# Substitutions in a minibinder against a bacterial CENP-V/GFA domain-containing protein

The target is a bacterial CENP-V/GFA domain-containing protein.

Target sequence: MVRGSCLCGAVRFEIDQVRALTHCHCANCRKLTGAAFATYAHVDADKFRFVAGEDMTVAYESAPGSFRHRCKTCGCLTPGKASYLPTVSIPAGLLDDDPDVRPRLHVFTSSRAPWWTIQDDLPQHEKWVPGYEPKS

Starting minibinder: GSMTNKELLEKLIALAKLVKEKSKNPEIIANAEDTLEIQKEKLKEGATKEEVFYISMSFHQYVMHDYQDELRQ

The predicted pose of the binder on its target:
Amino acid sequence: MVRGSCLCGAVRFEIDQVRALTHCHCANCRKLTGAAFATYAHVDADKFRFVAGEDMTVAYESAPGSFRHRCKTCGCLTPGKASYLPTVSIPAGLLDDDPDVRPRLHVFTSSRAPWWTIQDDLPQHEKWVPGYEPKS
Amino acid sequence: GSMTNKELLEKLIALAKLVKEKSKNPEIIANAEDTLEIQKEKLKEGATKEEVFYISMSFHQYVMHDYQDELRQ
Repeated sequence: MVRGSCLCGAVRFEIDQVRALTHCHCANCRKLTGAAFATYAHVDADKFRFVAGEDMTVAYESAPGSFRHRCKTCGCLTPGKASYLPTVSIPAGLLDDDPDVRPRLHVFTSSRAPWWTIQDDLPQHEKWVPGYEPKS
Repeated sequence: GSMTNKELLEKLIALAKLVKEKSKNPEIIANAEDTLEIQKEKLKEGATKEEVFYISMSFHQYVMHDYQDELRQ
């Protein structure tokens, strides 16, 4: 079990198992976090639960059905999912315990910050992972 | 609660149609059309959990991600 919380502690959650950690370099993730890239823990929805403060979040709908949630007290980006996904994406910095998995890859490197260079040897993808692309 | 596979596919179809109608970017429109075709086929045939996961993630990462960028000011 992996615990997580926002900066002020009002929003708290528990995870049975983290499916994967990934680094996203897209412009939306960089703006949402203020960082060179965002690291997300991907969790099946049935393995995630809020234990406090779900009602203490505010939502921003960045596109239809795509919501970003923040703690209304401290402003931390908090766990959320798009209404059309079966998984929850969690900013990995909110994890209070080691998830026992490590980052696997970088995605959307075509949008990476020009002032930072990837220093590891993980696979890099210009957009999403190959093999799941639309035909066009 | 949790949505069924059918409910997820119906949501994806509605969103793919919306993006196709509202986007001004031909690449986003084409990708939305491609995903919409697959979504409708699987709604009619039925889909496994695994198929719904891949279909939903493909729409999210190749259509909605780019449409979100289009909407940002």

All structures and binding outcomes described here are computed predictions, not measurements.

## p.Phe59Pro + p.Met64Thr + p.Gln68Glu

These substitutions lie in the binder's third helix. Phe59 packs against target Tyr84, Met64 against Ala63, Pro64 and Tyr84, and Gln68 against Asn28, Ala63 and Ser62, to which it also hydrogen-bonds. The variant ranks lower, so the starting sequence remains the working design. No reliable pose emerges. Proline may disrupt the helix, but its effect cannot be separated from the others.

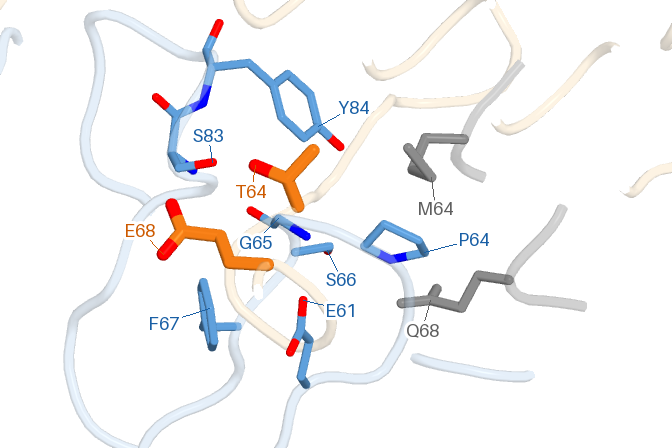
Substitutions p.Gln68Glu and p.Met64Thr laid onto the earlier pose near target Pro64, Ser66 and Tyr84, with old side chains gray, new ones orange and target residues blue. Dashes in these pictures mark polar contacts in a single prediction; the text counts only contacts that most of the models share.

## p.Ser58Ile

Ser58, in the third helix, hydrogen-bonds to the backbone of target Tyr132. The variant underperforms in silico and is dropped. Its placement is uncertain, but isoleucine has no hydroxyl to make that bond and may be too bulky here.

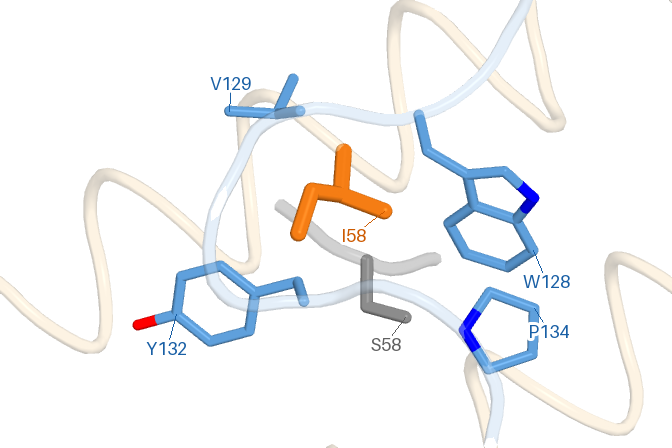
Substitution p.Ser58Ile beside target Trp128, Tyr132 and Pro134.

## p.Leu12Phe

Leu12, in the first helix, rests against target Tyr84. Phenylalanine is predicted to diminish binding sharply, and leucine stays. The complex has no dependable pose; a large, rigid, wholly nonpolar ring may fit poorly beside the tyrosine.

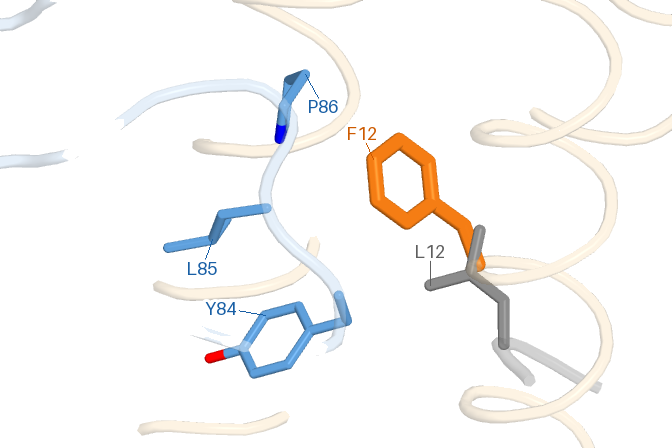
Substitution p.Leu12Phe beside target Tyr84, Leu85 and Pro86.

## p.Gln61Asn

Gln61 projects from the third helix onto target Trp128. This variant outperforms the starting sequence in silico and becomes the working design. Asn61 touches both Trp128 and Phe108, while binder Asp34 and Ser58 gain packing against target Pro134 and Tyr132, respectively. The shorter amide plausibly lets the helix settle against this aromatic patch.

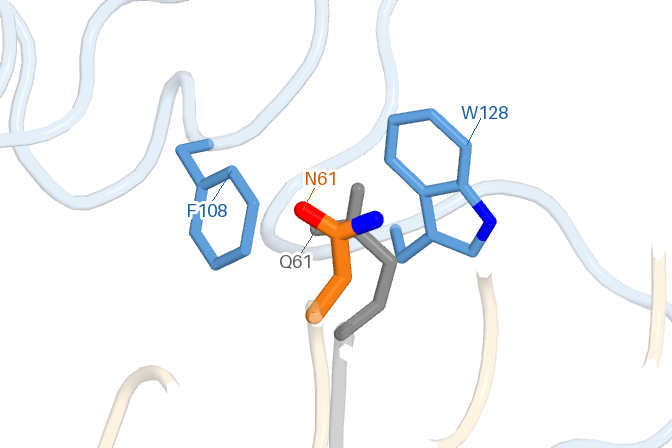
Substitution p.Gln61Asn beside target Phe108 and Trp128.

## p.Leu12Ile

Here the leucine lying against target Tyr84 is exchanged for its isomer. The result is a predicted loss, and it is not kept. Ile12 only grazes Tyr84, and binder Asn31 and Asp34 lose target Pro134. Branching next to the backbone probably gives the side chain less useful reach.

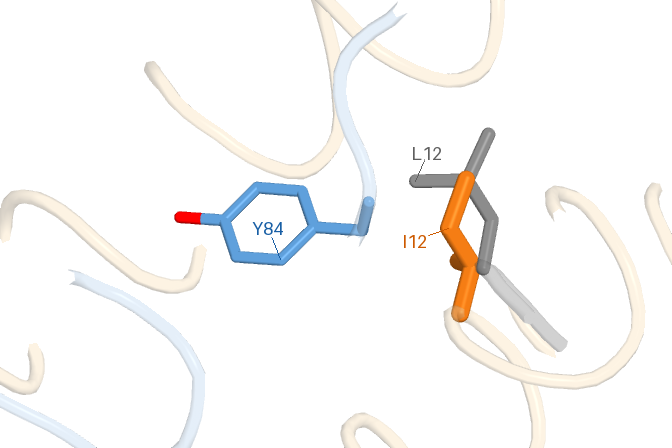
Substitution p.Leu12Ile beside target Tyr84.

## p.His60Glu

His60, in the third helix, hydrogen-bonds to target Tyr84 and packs against both Tyr84 and Leu85. The variant ranks far lower and is discarded. Glu60 preserves the interactions with Tyr84 but loses Leu85. The hydrogen bond alone thus seems insufficient: the ring's packing may matter, and a carboxylate is costly to shield from water.

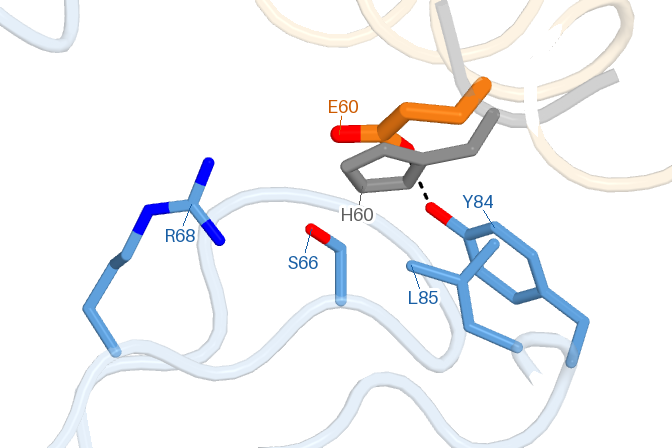
Substitution p.His60Glu beside target Ser66, Arg68, Tyr84 and Leu85.

## p.Met64Pro

In the working design, Met64 contacts target Ala63 and Tyr84. Proline is predicted to destabilize the complex severely and is rejected. No trustworthy pose is obtained. Proline lacks both methionine's reach and the backbone NH that a helix needs, and either deficit could contribute.

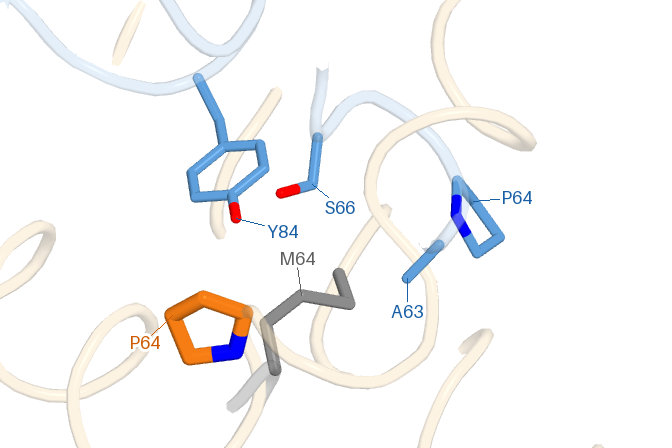
Substitution p.Met64Pro laid onto the earlier pose near target Ala63, Pro64 and Tyr84.

## p.Met64Thr

The same methionine, spanning target Ala63 and Tyr84, now becomes threonine with no accompanying substitution. A large predicted loss follows, so Met64 is retained. Thr64 merely brushes target Asn28, Ser62, Ala63 and Ser66. The binder shifts, with Phe59 losing its packing on Tyr84 and His60 its hydrogen bond to that residue. A long, flexible, nonpolar side chain appears to hold this region in register.

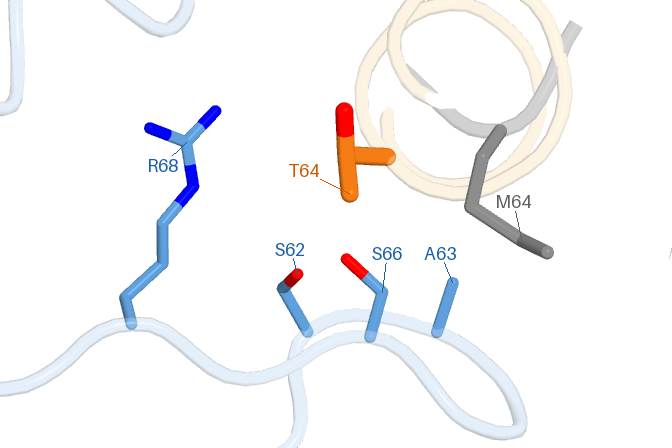
Substitution p.Met64Thr near target Ser62, Ala63 and Ser66, with the old binder laid onto the new pose.

## p.Leu15Trp

Leu15, in the first helix, packs against target Pro64 and Tyr84. The variant underperforms badly in silico and is set aside. Trp15 packs against Gly65 and Tyr84 and hydrogen-bonds to Ser66 and the Pro64 backbone. However, the binder moves, and its Asn31, Asp34 and Phe53 lose contacts with target prolines. The indole probably makes room for itself at the expense of the wider interface.

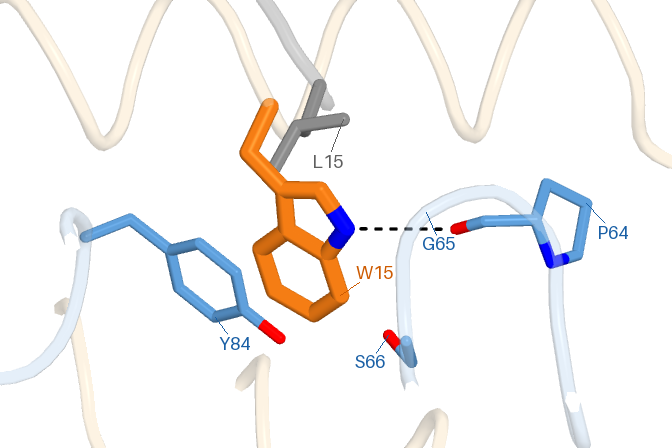
Substitution p.Leu15Trp beside target Pro64, Gly65, Ser66 and Tyr84.

## p.Asp34Glu + p.Ile38Val + p.Leu71Ala

Asp34, in the second helix, packs against target Pro134 and Lys135 and hydrogen-bonds to Lys135 and Ser136. Nearby Ile38 has no persistent target contact, and Leu71, in the third helix, touches Ala63. Together the substitutions are predicted to diminish binding greatly, and none is kept. The pose changes, and the new residues all lack steady target contacts. Losing the hold on the target's tail is one plausible cause, though no substitution is tested alone.

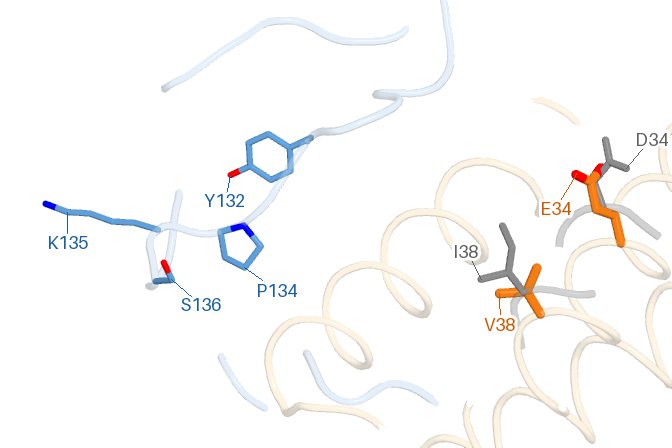
Substitutions p.Asp34Glu and p.Ile38Val near target Pro134, Lys135 and Ser136.

## p.Phe53Tyr

Phe53, in the third helix, lies against target Arg19, Pro86 and Thr87. Tyrosine is predicted to boost binding and joins Asn61 in the working design. Tyr53 keeps Arg19 and Thr87 but not Pro86, and binder Asn61 loses target Phe108. These contacts do not explain the gain, although a hydroxyl-bearing ring may suit such polar neighbors.

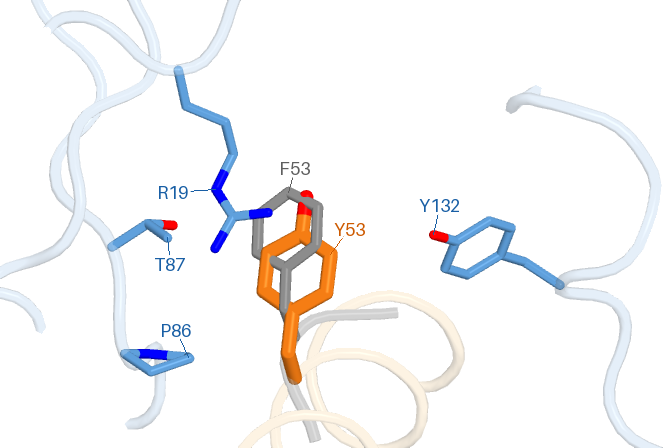
Substitution p.Phe53Tyr beside target Arg19, Pro86, Thr87 and Tyr132.

## p.Leu8Ala + p.Tyr62Phe + p.His65Met

Leu8, in the first helix, contacts target Tyr84 and Pro86. In the third, Tyr62 packs against Lys127, Trp128 and Tyr132 through Pro134 and hydrogen-bonds to the backbone of Trp128 and Val129, while His65 touches Cys26 and Phe108. The combination ranks much lower and is abandoned. Ala8 makes no lasting target contact, Phe62 still packs but forfeits the hydrogen bonds, and Met65 only skims Cys26 and Asn28. Any of these losses could contribute.

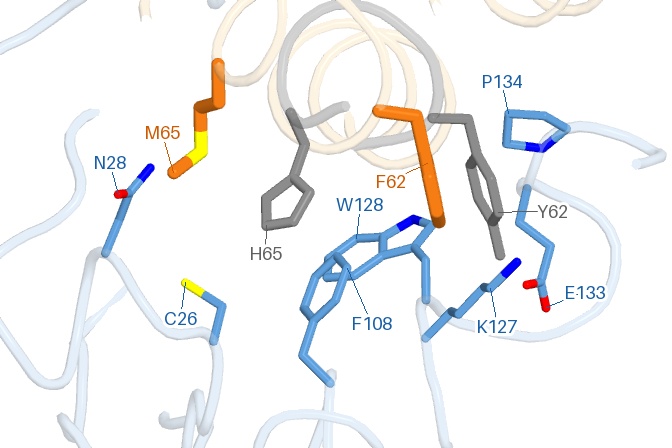
Substitutions p.Tyr62Phe and p.His65Met near target Cys26, Phe108, Trp128 and Pro134.

## p.Thr35Asp

Thr35, in the second helix, lightly touches target Pro134. Aspartate brings a large predicted loss, and threonine remains. Asp35 has no stable target contact. The binder repositions, forming salt bridges from Lys49 and Glu50 to target Asp44 and Arg19, but losing packing on Pro64 and Pro134. A negative charge next to binder Asp34 may disturb the helix or its approach to the target.

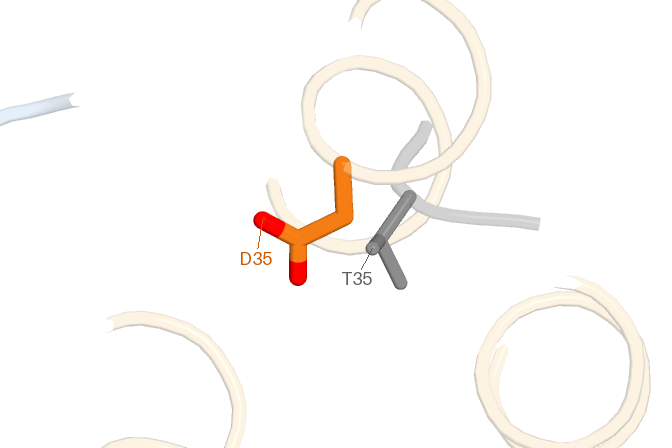
Substitution p.Thr35Asp, with no target residue close enough to be drawn.

## p.Gln68Glu

Gln68 packs against target Asn28, Ser62 and Ala63 and hydrogen-bonds to Ser62. With glutamate the ranking is essentially unchanged, and the working design stands. Glu68 keeps these contacts and adds a salt bridge to target Arg68. The cost of taking the charges out of water may offset their attraction.

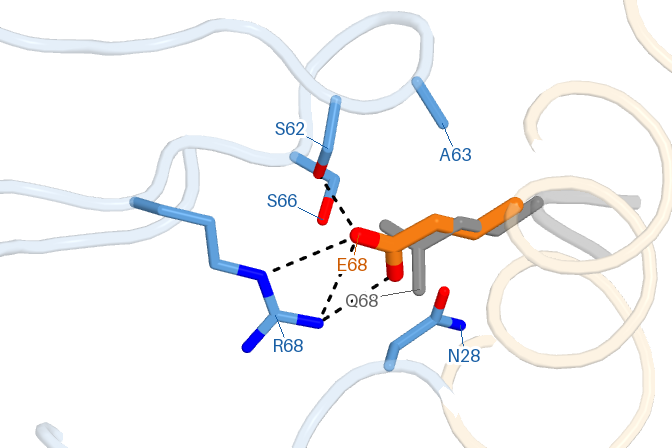
Substitution p.Gln68Glu beside target Asn28, Ser62, Ala63 and Arg68.

## p.Leu12Met + p.Thr35His + p.Asn61Gly

Binder Leu12 contacts target Tyr84, Thr35 grazes Pro134, and Asn61 rests on Trp128. The variant performs about as well as the working design in silico and is not adopted. Met12 keeps Tyr84 and His35 packs against Pro134, whereas Gly61 makes only glancing contact with Phe108 and Trp128. The substitutions may each be tolerated, or their effects may cancel.

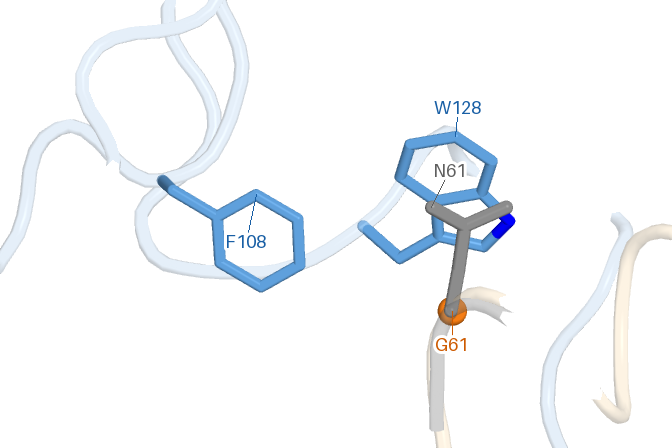
Substitution p.Asn61Gly beside target Phe108 and Trp128.

## p.Met3Tyr + p.Leu12His + p.Leu18Val

Met3, in the binder's N-terminal loop, brushes target Ser83 and Tyr84; in the first helix, Leu12 contacts Tyr84 and Leu18 contacts Pro64. Predicted binding stays about level, so the working design is unchanged. Tyr3 packs against Ala82 and Ser83, Val18 keeps Pro64, and His12 packs against Tyr84 while hydrogen-bonding to its backbone. Weaker engagement of target Trp128 by binder Met57 and Tyr62 may balance these additions.

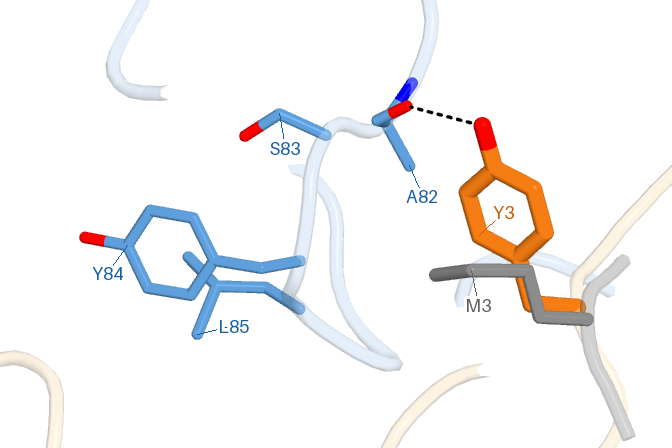
Substitution p.Met3Tyr beside target Ala82, Ser83 and Tyr84.

## p.Leu12Gln + p.Tyr54Ile + p.Gln68Glu

Leu12 rests on target Tyr84. Tyr54, in the third helix, packs against Tyr132 and hydrogen-bonds to the Gly131 backbone, and Gln68 contacts Asn28, Ser62 and Ala63. This set is predicted to stabilize the complex and is carried forward. Gln12 packs against Tyr84 and hydrogen-bonds to its backbone, Ile54 keeps only the Tyr132 packing, and Glu68 again pairs with target Arg68. Since p.Gln68Glu alone is neutral, the gain probably involves the other substitutions, but neither can be singled out.

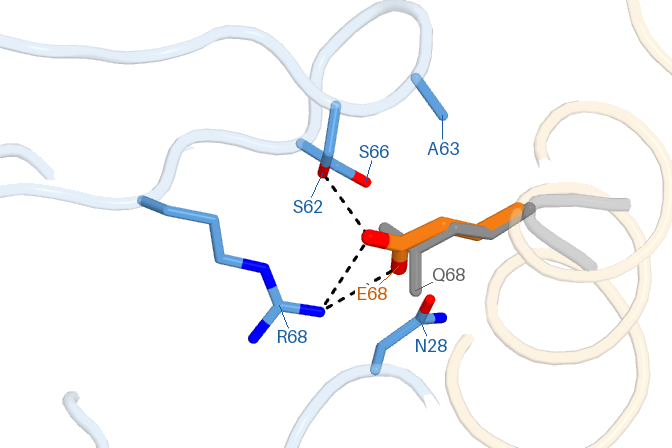
Substitution p.Gln68Glu beside target Asn28, Ser62, Ser66 and Arg68.

## The resulting design and the target's preferences

The best design carries p.Leu12Gln + p.Phe53Tyr + p.Tyr54Ile + p.Gln61Asn + p.Gln68Glu. It ranks far higher than the starting sequence, with a confidently predicted interface.

Final minibinder: GSMTNKELLEKQIALAKLVKEKSKNPEIIANAEDTLEIQKEKLKEGATKEEVYIISMSFHNYVMHDYEDELRQ

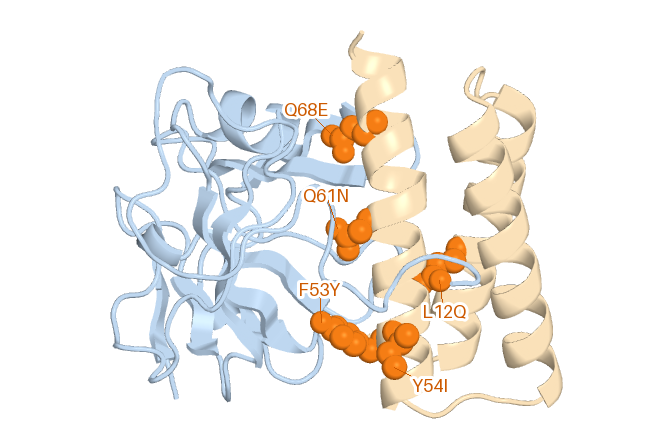
The whole final complex, with the target pale blue, the binder pale orange and side chains that differ from the start as orange spheres.

The predictions favor a binder that surrounds target Tyr84, here with Leu8, Lys11, Gln12, Leu15, Phe59, His60 and Met64. Single substitutions support leucine over a bulky indole at binder position 15, a hydrogen-bonding ring at 60 and a long nonpolar chain at 64. Position 12 accepts leucine and, in combinations, methionine, histidine or glutamine, the last two bonding to the target backbone.

Along the target's Trp128 to Pro134 segment, the predictions favor a small hydroxyl at binder position 58 and a short amide at 61. Binder Asp34, Tyr62 and His65 are worth preserving, although that evidence comes from combined substitutions. Tyrosine is preferred at 53, beside target Arg19 and Thr87, while position 68 takes glutamine or glutamate.

The predictions disfavor proline in the third helix, phenylalanine at 12, β-branched residues at 12, 58 and 64, and acidic residues at 35 and 60. Above all, they favor preserving the overall fit, since new hydrogen bonds and salt bridges do not compensate here when the binder shifts and loses its established packing.